The target is a RES domain-containing protein from Pseudomonadota. The site is a set of strands with exposed backbone edges, flanked by helices and loops, and the binder is a 66-residue miniprotein that meets it with a strand and two helices.

Target sequence: MSGGGAKSTGGRWNSKGMPVVYAATSIALATLETLTRVGDNTTMRNAFLIRIAIPGAVWRKREIIAPAVLPPTWLAEPPGATTIDLGDKWLRSVSAPLLLVPSVIIPEEFNVLINPAHRSSGQITAEVVRQYIYDPRLKKCR

Starting binder: QPSPPLYLMRDLPLPRYLDNEDEMDEEERADYEDYKILAAVVGERDLRRQLEREFEEIRRREEAAQ

Folding the sequences together gives this model.
Amino acid sequence: MSGGGAKSTGGRWNSKGMPVVYAATSIALATLETLTRVGDNTTMRNAFLIRIAIPGAVWRKREIIAPAVLPPTWLAEPPGATTIDLGDKWLRSVSAPLLLVPSVIIPEEFNVLINPAHRSSGQITAEVVRQYIYDPRLKKCR
Amino acid sequence: QPSPPLYLMRDLPLPRYLDNEDEMDEEERADYEDYKILAAVVGERDLRRQLEREFEEIRRREEAAQ
């Protein structure tokens, strides 16, 4: 999962070139999502843990894709049209500031897409919490 | 009521490159592109100020360890 279309690769839920922010609902999930994206991250340079604060009024505008409504192709690696088309449609519609999507790593949990184009997203704030250094034991399972 | 917080991890650009894009290598430019998308959501001025603070703290710890 990338930070959005500006990285030239797109993500599971967006085509290349579509601005979007992906965030996780816990630090542990964010860790797993990053590890699967970067693989061997001994070349990580300046990783930071960022906490995203969403006002209650903005959170209440969230939309949700439940895993039960998705065809099994949503699990494809690399990501396929099932999830990319859904995410692109959501981004273009500007229907909500937030979309909860299942994590392919932990499908019982959600990641959240944030649409920078939605007016309510301007109320979202962030805190750079600290530099994030992965425990070396997380990489031994190569 | 406030929502639960969300979290992400990102490689973020060194502050000196935020005003000097021409000096960036390919990896730094990728970090900068991620930074710009995040900044568009959460406000660049505040995010930049926080990054400058964090990198300065890292620099100070590294100097103290020498």

Every structure here, like every gain, loss or tie, is computed rather than measured. Each step mutates the current lead, initially the starting binder, and only improvements carry forward. Residues are the binder's unless marked as the target's.

## Step 1: Both helices

Glu27 to Asp, Val41 to Leu, Leu51 to Phe and Ile58 to Phe together are predicted to impair binding. The shorter Asp27 loses the salt bridge to target Arg45, and Leu41 trades target Ile114 and Ile124 for Ser121. Phe51 reaches target Phe48, but position 58 lets go of it.

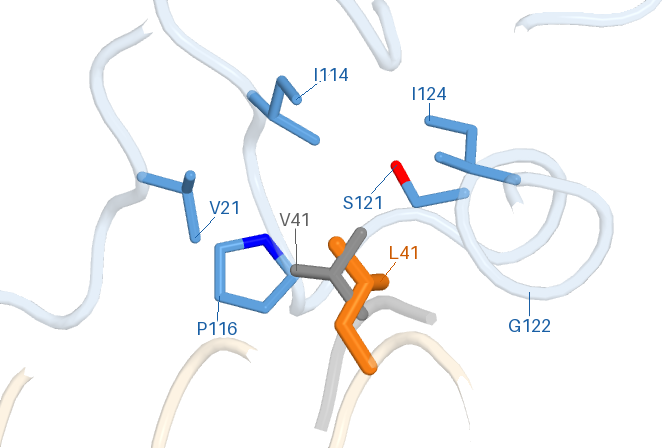
Val41 to Leu near target Ile114, Pro116 and Ile124, with the old side chain gray, the new one orange and target residues blue. Only one of the repeated predictions is pictured each time, with dashes for its possible hydrogen bonds; only those that persist from model to model count as bonds in the text.

## Step 2: Two acids

With Pro5 to Glu and Leu47 to Asp, predicted binding is sharply reduced. Glu5 gains a salt bridge to target Arg51, but Asp11 loses hydrogen bonds to the target backbone. Leu47 only grazes target Val128, so direct contacts explain little; aspartate may destabilize the second helix.

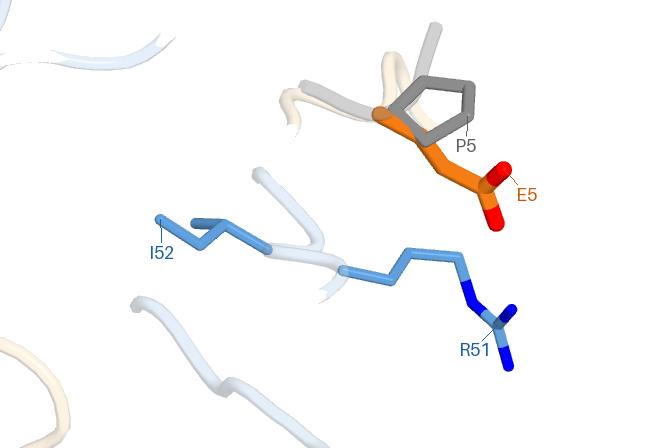
Pro5 to Glu beside target Arg51 and Ile52.

## Step 3: Glycines in a helix

Asp34 to Gly, Ile37 to Leu, Val41 to Gly and Phe55 to Tyr give a design far inferior by the score. Gly41 cannot fill valine's place against target Ile114, Pro116 and Ile124, and two glycines probably loosen the helix. Tyr55 keeps the old ring's contacts.

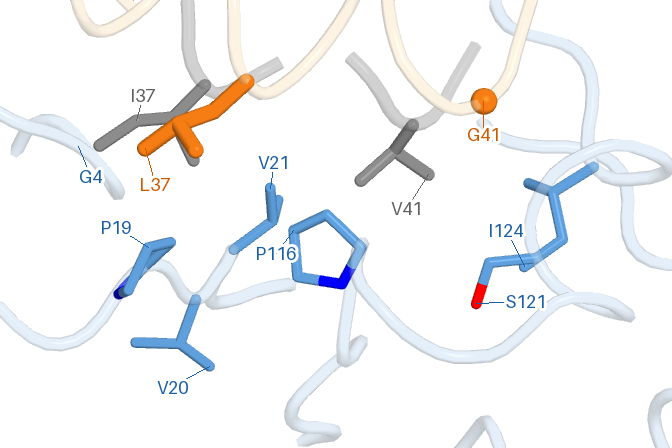
Val41 to Gly and Ile37 to Leu near target Val20, Pro116 and Ile124.

## Step 4: Positions 27 and 41

Glu27 to Trp plus Val41 to Asp is expected to reduce affinity greatly. Trp27 lies against target Arg45 but cannot pair with its charge. Asp41 leaves valine's hydrophobic patch for target Met1, plausibly because burying a carboxylate is costly.

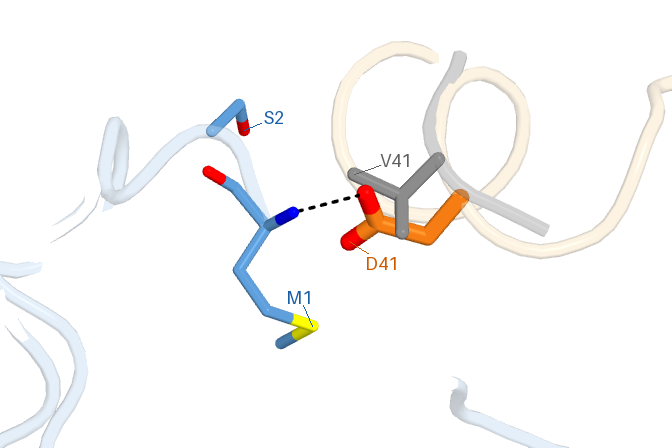
Val41 to Asp near target Met1 and Ser2, with the old binder overlaid on the new pose.

## Step 5: Positions 9 and 54

The modelled interface improves with Met9 to Ile and Glu54 to Gln. Ile9 keeps methionine's contacts with target Ala30, Thr31, Leu49 and Tyr132 and adds Thr34, and its branched shape generally suits a strand. Gln54 adds a hydrogen bond to the backbone of target Val128. Either could be responsible, and both enter the current lead.

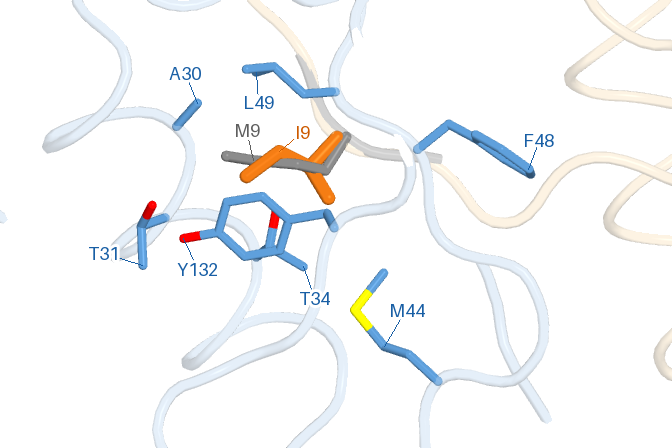
Met9 to Ile among target Ala30, Thr31, Thr34, Leu49 and Tyr132.

## Step 6: Four large side chains

Predicted binding is essentially unchanged by Leu6 to Gly, Tyr7 to Glu, Ile37 to Gln and Leu51 to Glu. The binder shifts: Leu8 takes over Leu6's contacts with target Thr25 and Ile54, and Glu7 pairs with target Arg51. That rearrangement may offset the lost packing.

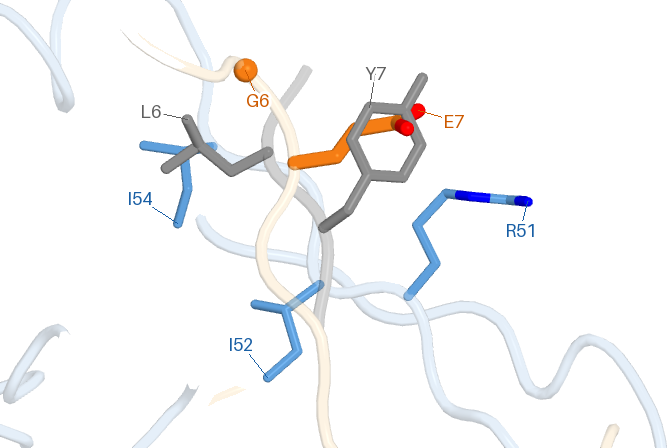
Leu6 to Gly and Tyr7 to Glu near target Arg51 and Ile54, with the old binder overlaid on the new pose.

## Step 7: An acid and three rings

Asp11 to Glu, Glu28 to Tyr, Ile37 to Phe and Leu51 to Phe are predicted to impair binding. The longer Glu11 loses the hydrogen bonds to the backbone of target Arg45, Asn46 and Ala47, and Glu27 loses its salt bridge. Phe37 holds target Pro19 but gives up Lys7 and Val20.

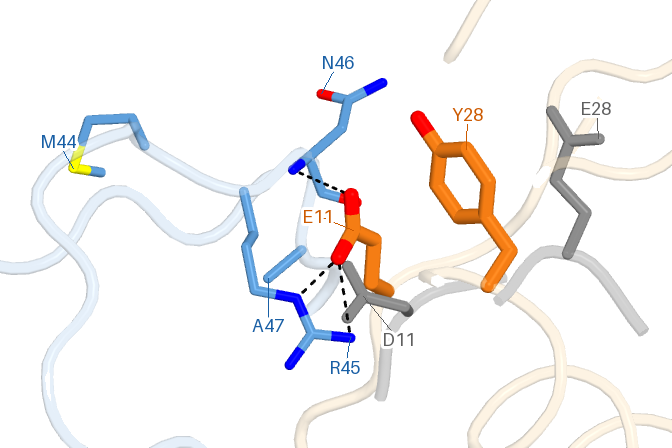
Asp11 to Glu and Glu28 to Tyr beside target Met44 through Ala47.

## Step 8: Added positive charge

The modelled interface deteriorates with Glu27 to Lys, Gln50 to Arg, Gln54 to Arg and Ile58 to Leu. Lys27 puts a like charge beside target Arg45, which now pairs with the binder's Asp25 and Glu28. Arg50 loses the hydrogen bond to target Val128, and Arg54's extra bond to target Val129 apparently does not compensate.

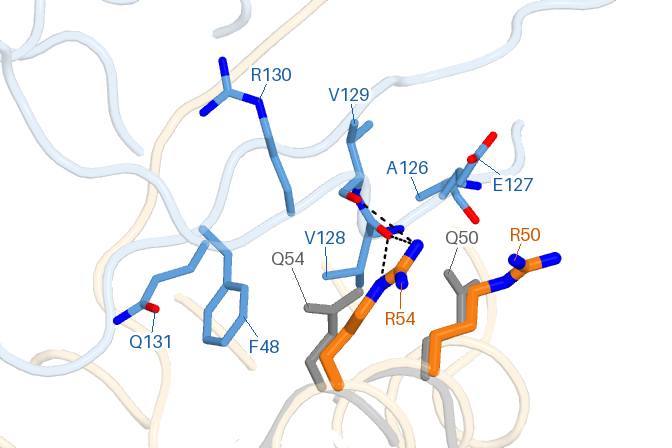
Gln54 to Arg and Gln50 to Arg along target Ala126 through Gln131.

## Step 9: Strand and second helix

Pro5 to Ile, Ile9 to Met, Asp46 to Ser and Gln54 to Ile yield a design inferior by the score. Met9 drops target Thr31 and Thr34, while Ile54's side chain cannot hydrogen-bond to target Val128. Replacing both residues gained in step 5 is a likely cause.

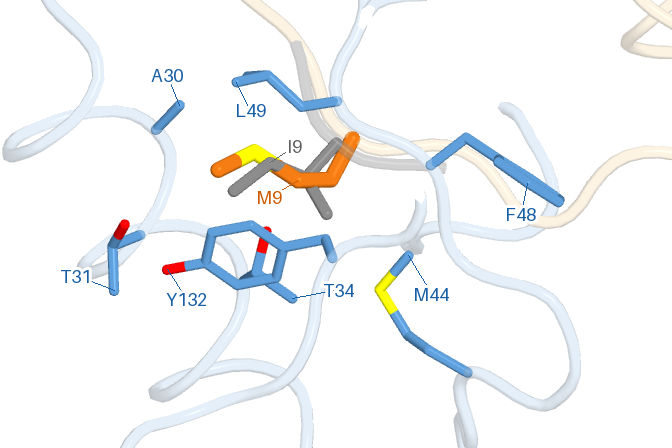
Ile9 to Met among target Ala30, Thr31, Thr34 and Leu49.

## Step 10: Positions 7 and 42

Tyr7 to Lys with Val42 to Ile is expected to reduce affinity substantially. Ile42 keeps valine's contacts, whereas Lys7 loses the backbone bond to target Ala24 and the packing against Ser26, Ile27 and Arg51. Since glutamate is tolerated here in step 6, repulsion from target Arg51 is a reasonable suspect.

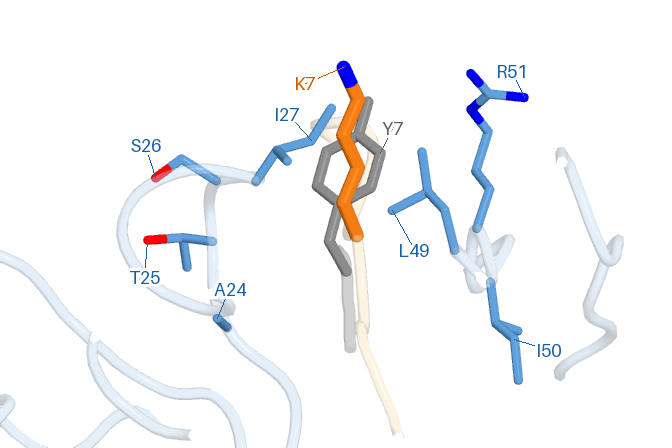
Tyr7 to Lys near target Ala24, Ile27 and Arg51.

## Step 11: Nonpolar replacements

After Ser3 to Pro, Leu6 to Phe, Gln54 to Phe and Phe55 to Met, predicted binding is reduced. The new rings find additional packing, but positions 3 and 54 lose hydrogen bonds to the target backbone, and Met55 leaves target Asn46. Extra nonpolar contact seems a poor exchange here.

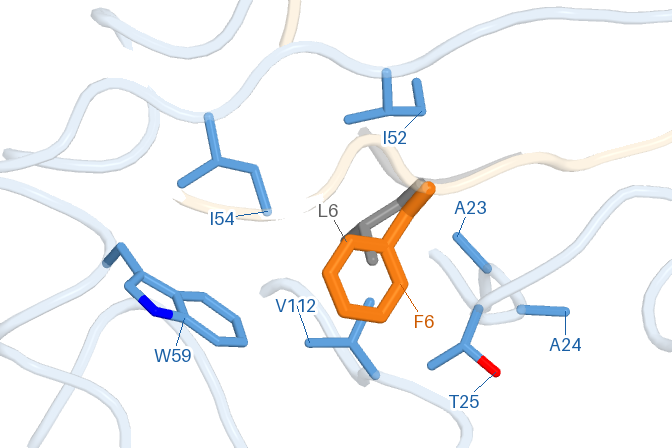
Leu6 to Phe among target Thr25, Ile54, Trp59 and Val112.

## Step 12: Positions 11 and 41

Asp11 to Phe and Val41 to Thr leave the design about level by the score. Phe11 replaces hydrogen bonds with packing against target Val38, Met44 and Ala47. Thr41 only brushes the hydrophobic patch, though its valine-like shape may limit the cost.

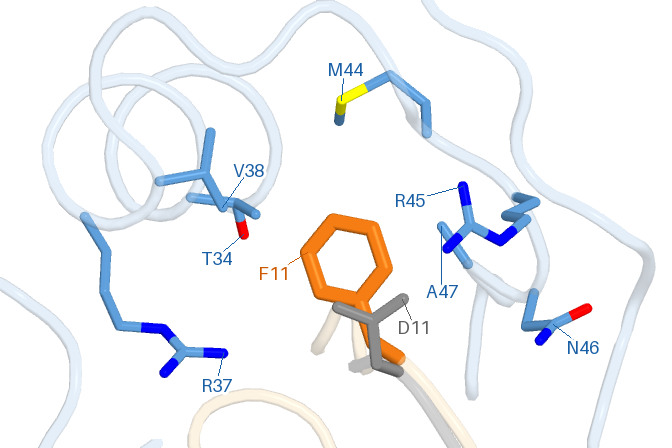
Asp11 to Phe near target Val38, Met44 and Ala47.

## Step 13: Positions 28 and 37

The modelled interface holds roughly steady with Glu28 to Lys and Ile37 to Leu. Glu28 hardly meets target Arg45, so reversing its charge probably costs little. Leu37 stays on target Pro19 and swaps Lys7 and Val20 for Val21.

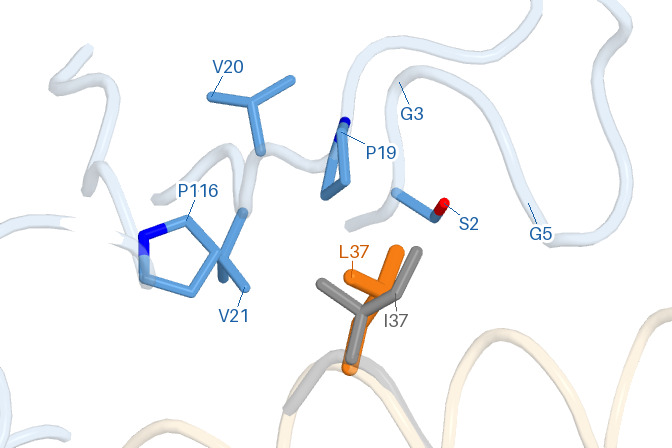
Ile37 to Leu beside target Pro19, Val20 and Val21.

## Step 14: Neighboring valines

Ile37 to Val and Leu38 to Val are predicted to impair binding. The smaller Val37 loses target Lys7 and Pro19, and Val38 retreats from light contact with target Ile50 and Ile52. Adjacent valines may also weaken the helix.

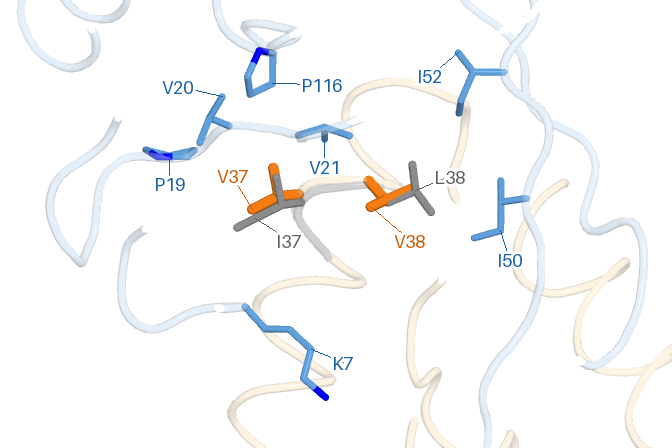
Ile37 to Val and Leu38 to Val near target Lys7, Pro19, Val20 and Ile50.

## Step 15: Smaller strand residues

Tyr7 to Ala, Ile9 to Val, Asp11 to Gly and Ile37 to Leu leave predicted binding about the same. Ala7 preserves the backbone bond to target Ala24, and Val9 still reaches target Ala30, Thr34 and Tyr132. New salt bridges from Asp25 and Asp34 to target Arg45 and Arg37 may offset the hydrogen bonds lost at position 11.

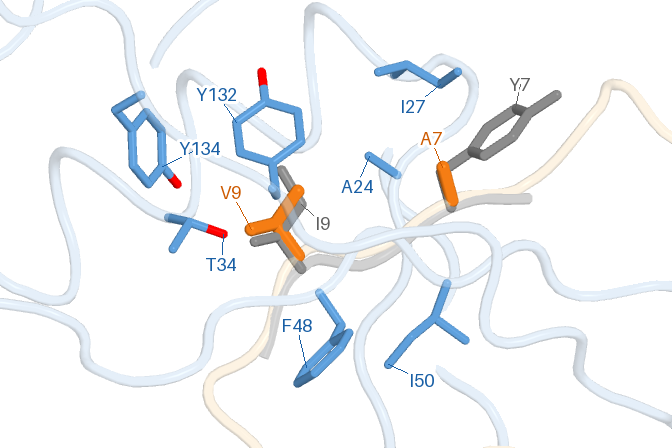
Ile9 to Val and Tyr7 to Ala near target Ala24, Ile27, Thr34 and Tyr132.

## Step 16: Positions 1, 6, 42 and 50

With Gln1 to Ala, Leu6 to Lys, Val42 to Leu and Gln50 to Lys, the modelled interface deteriorates badly. Lys6 brings charge into a largely nonpolar pocket and loses target Ala23 and Ile54, while Lys50 loses the hydrogen bond to target Val128. Contacts at the other two positions change little, so the lysines look likelier causes.

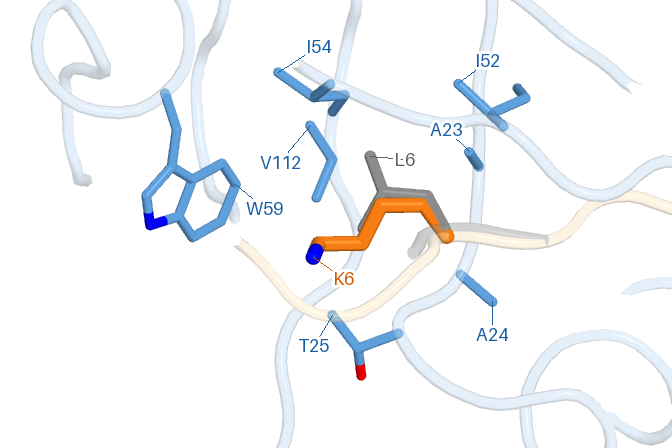
Leu6 to Lys among target Ala23, Ile54, Trp59 and Val112.

## Step 17: Positions 27 and 50

Glu27 to Gln plus Gln50 to Trp is far inferior by the score. Neutral Gln27 leaves target Arg45, and Asp31's salt bridge goes too. Trp50 rests on target Val128 but loses glutamine's hydrogen bonds to that strand, so two separate anchors appear to give way.

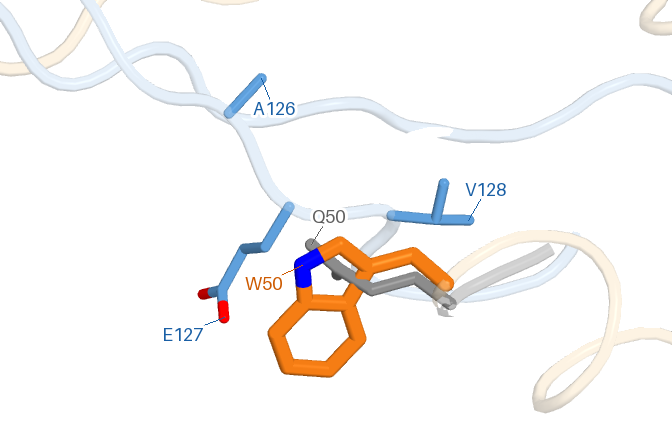
Gln50 to Trp beside target Ala126, Glu127 and Val128.

## Step 18: The strand and following loop

Pro4 to Ile, Pro5 to Glu, Asp11 to Asn and Leu14 to Asp are expected to enhance affinity, and all four are kept. Ile4, which has the amide hydrogen proline lacks, gains a backbone bond to target Ile54 as Ser3 lets go. Glu5 pairs with target Arg51, Asn11 retains the bond to target Ala47, and Asp14 makes no lasting contact. None can be credited alone, especially as Glu5 also appears in step 2.

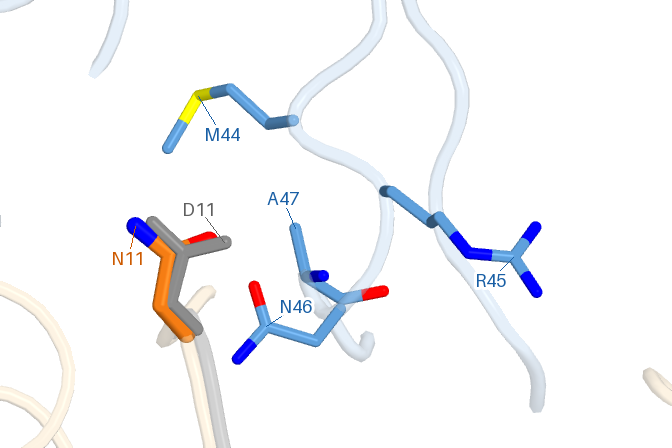
Asp11 to Asn beside target Met44 through Ala47.

## What the predictions favor

The best design combines steps 5 and 18. It is far superior to the start by the score, with a confidently predicted interface.

Final binder: QPSIELYLIRNLPDPRYLDNEDEMDEEERADYEDYKILAAVVGERDLRRQLERQFEEIRRREEAAQ

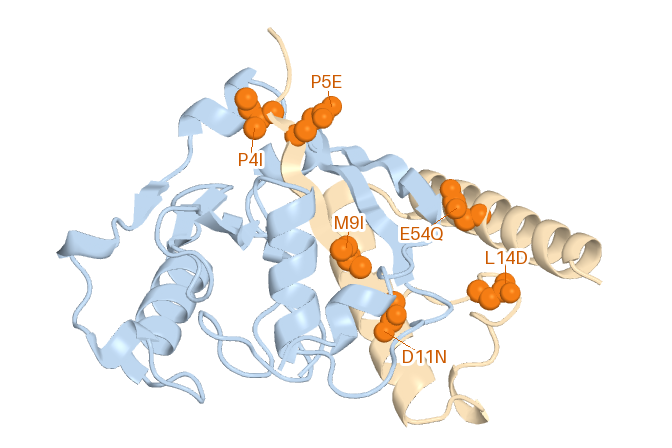
The final complex, with the target pale blue, the binder pale orange and side chains that differ from the start as orange spheres.

The predictions favor a binder whose residues 4 to 12 pair with the target's backbone. The preferred combination has Ile4 against target Trp59, Glu5 beside target Arg51, nonpolar Leu6 and Leu8, and branched Ile9 against target Ala30 and Leu49. Positions 7 and 11 tolerate quite different sizes, but designs with lysine at 6 or 7 fare very poorly.

On the helices, they favor compact, uncharged Val41 against target Ile114, Pro116 and Ile124, with Val42 alongside, and nonpolar Phe55 and Ile58 over target Phe48. Glutamines at 50 and 54 supply hydrogen bonds to the backbone around target Val128.

They disfavor glycine or aspartate at 41 and every tested replacement of Gln50. Designs replacing Glu27 also all fall behind, although its salt bridge is not among the final contacts. Because mutations always come in groups, each preference remains an inference.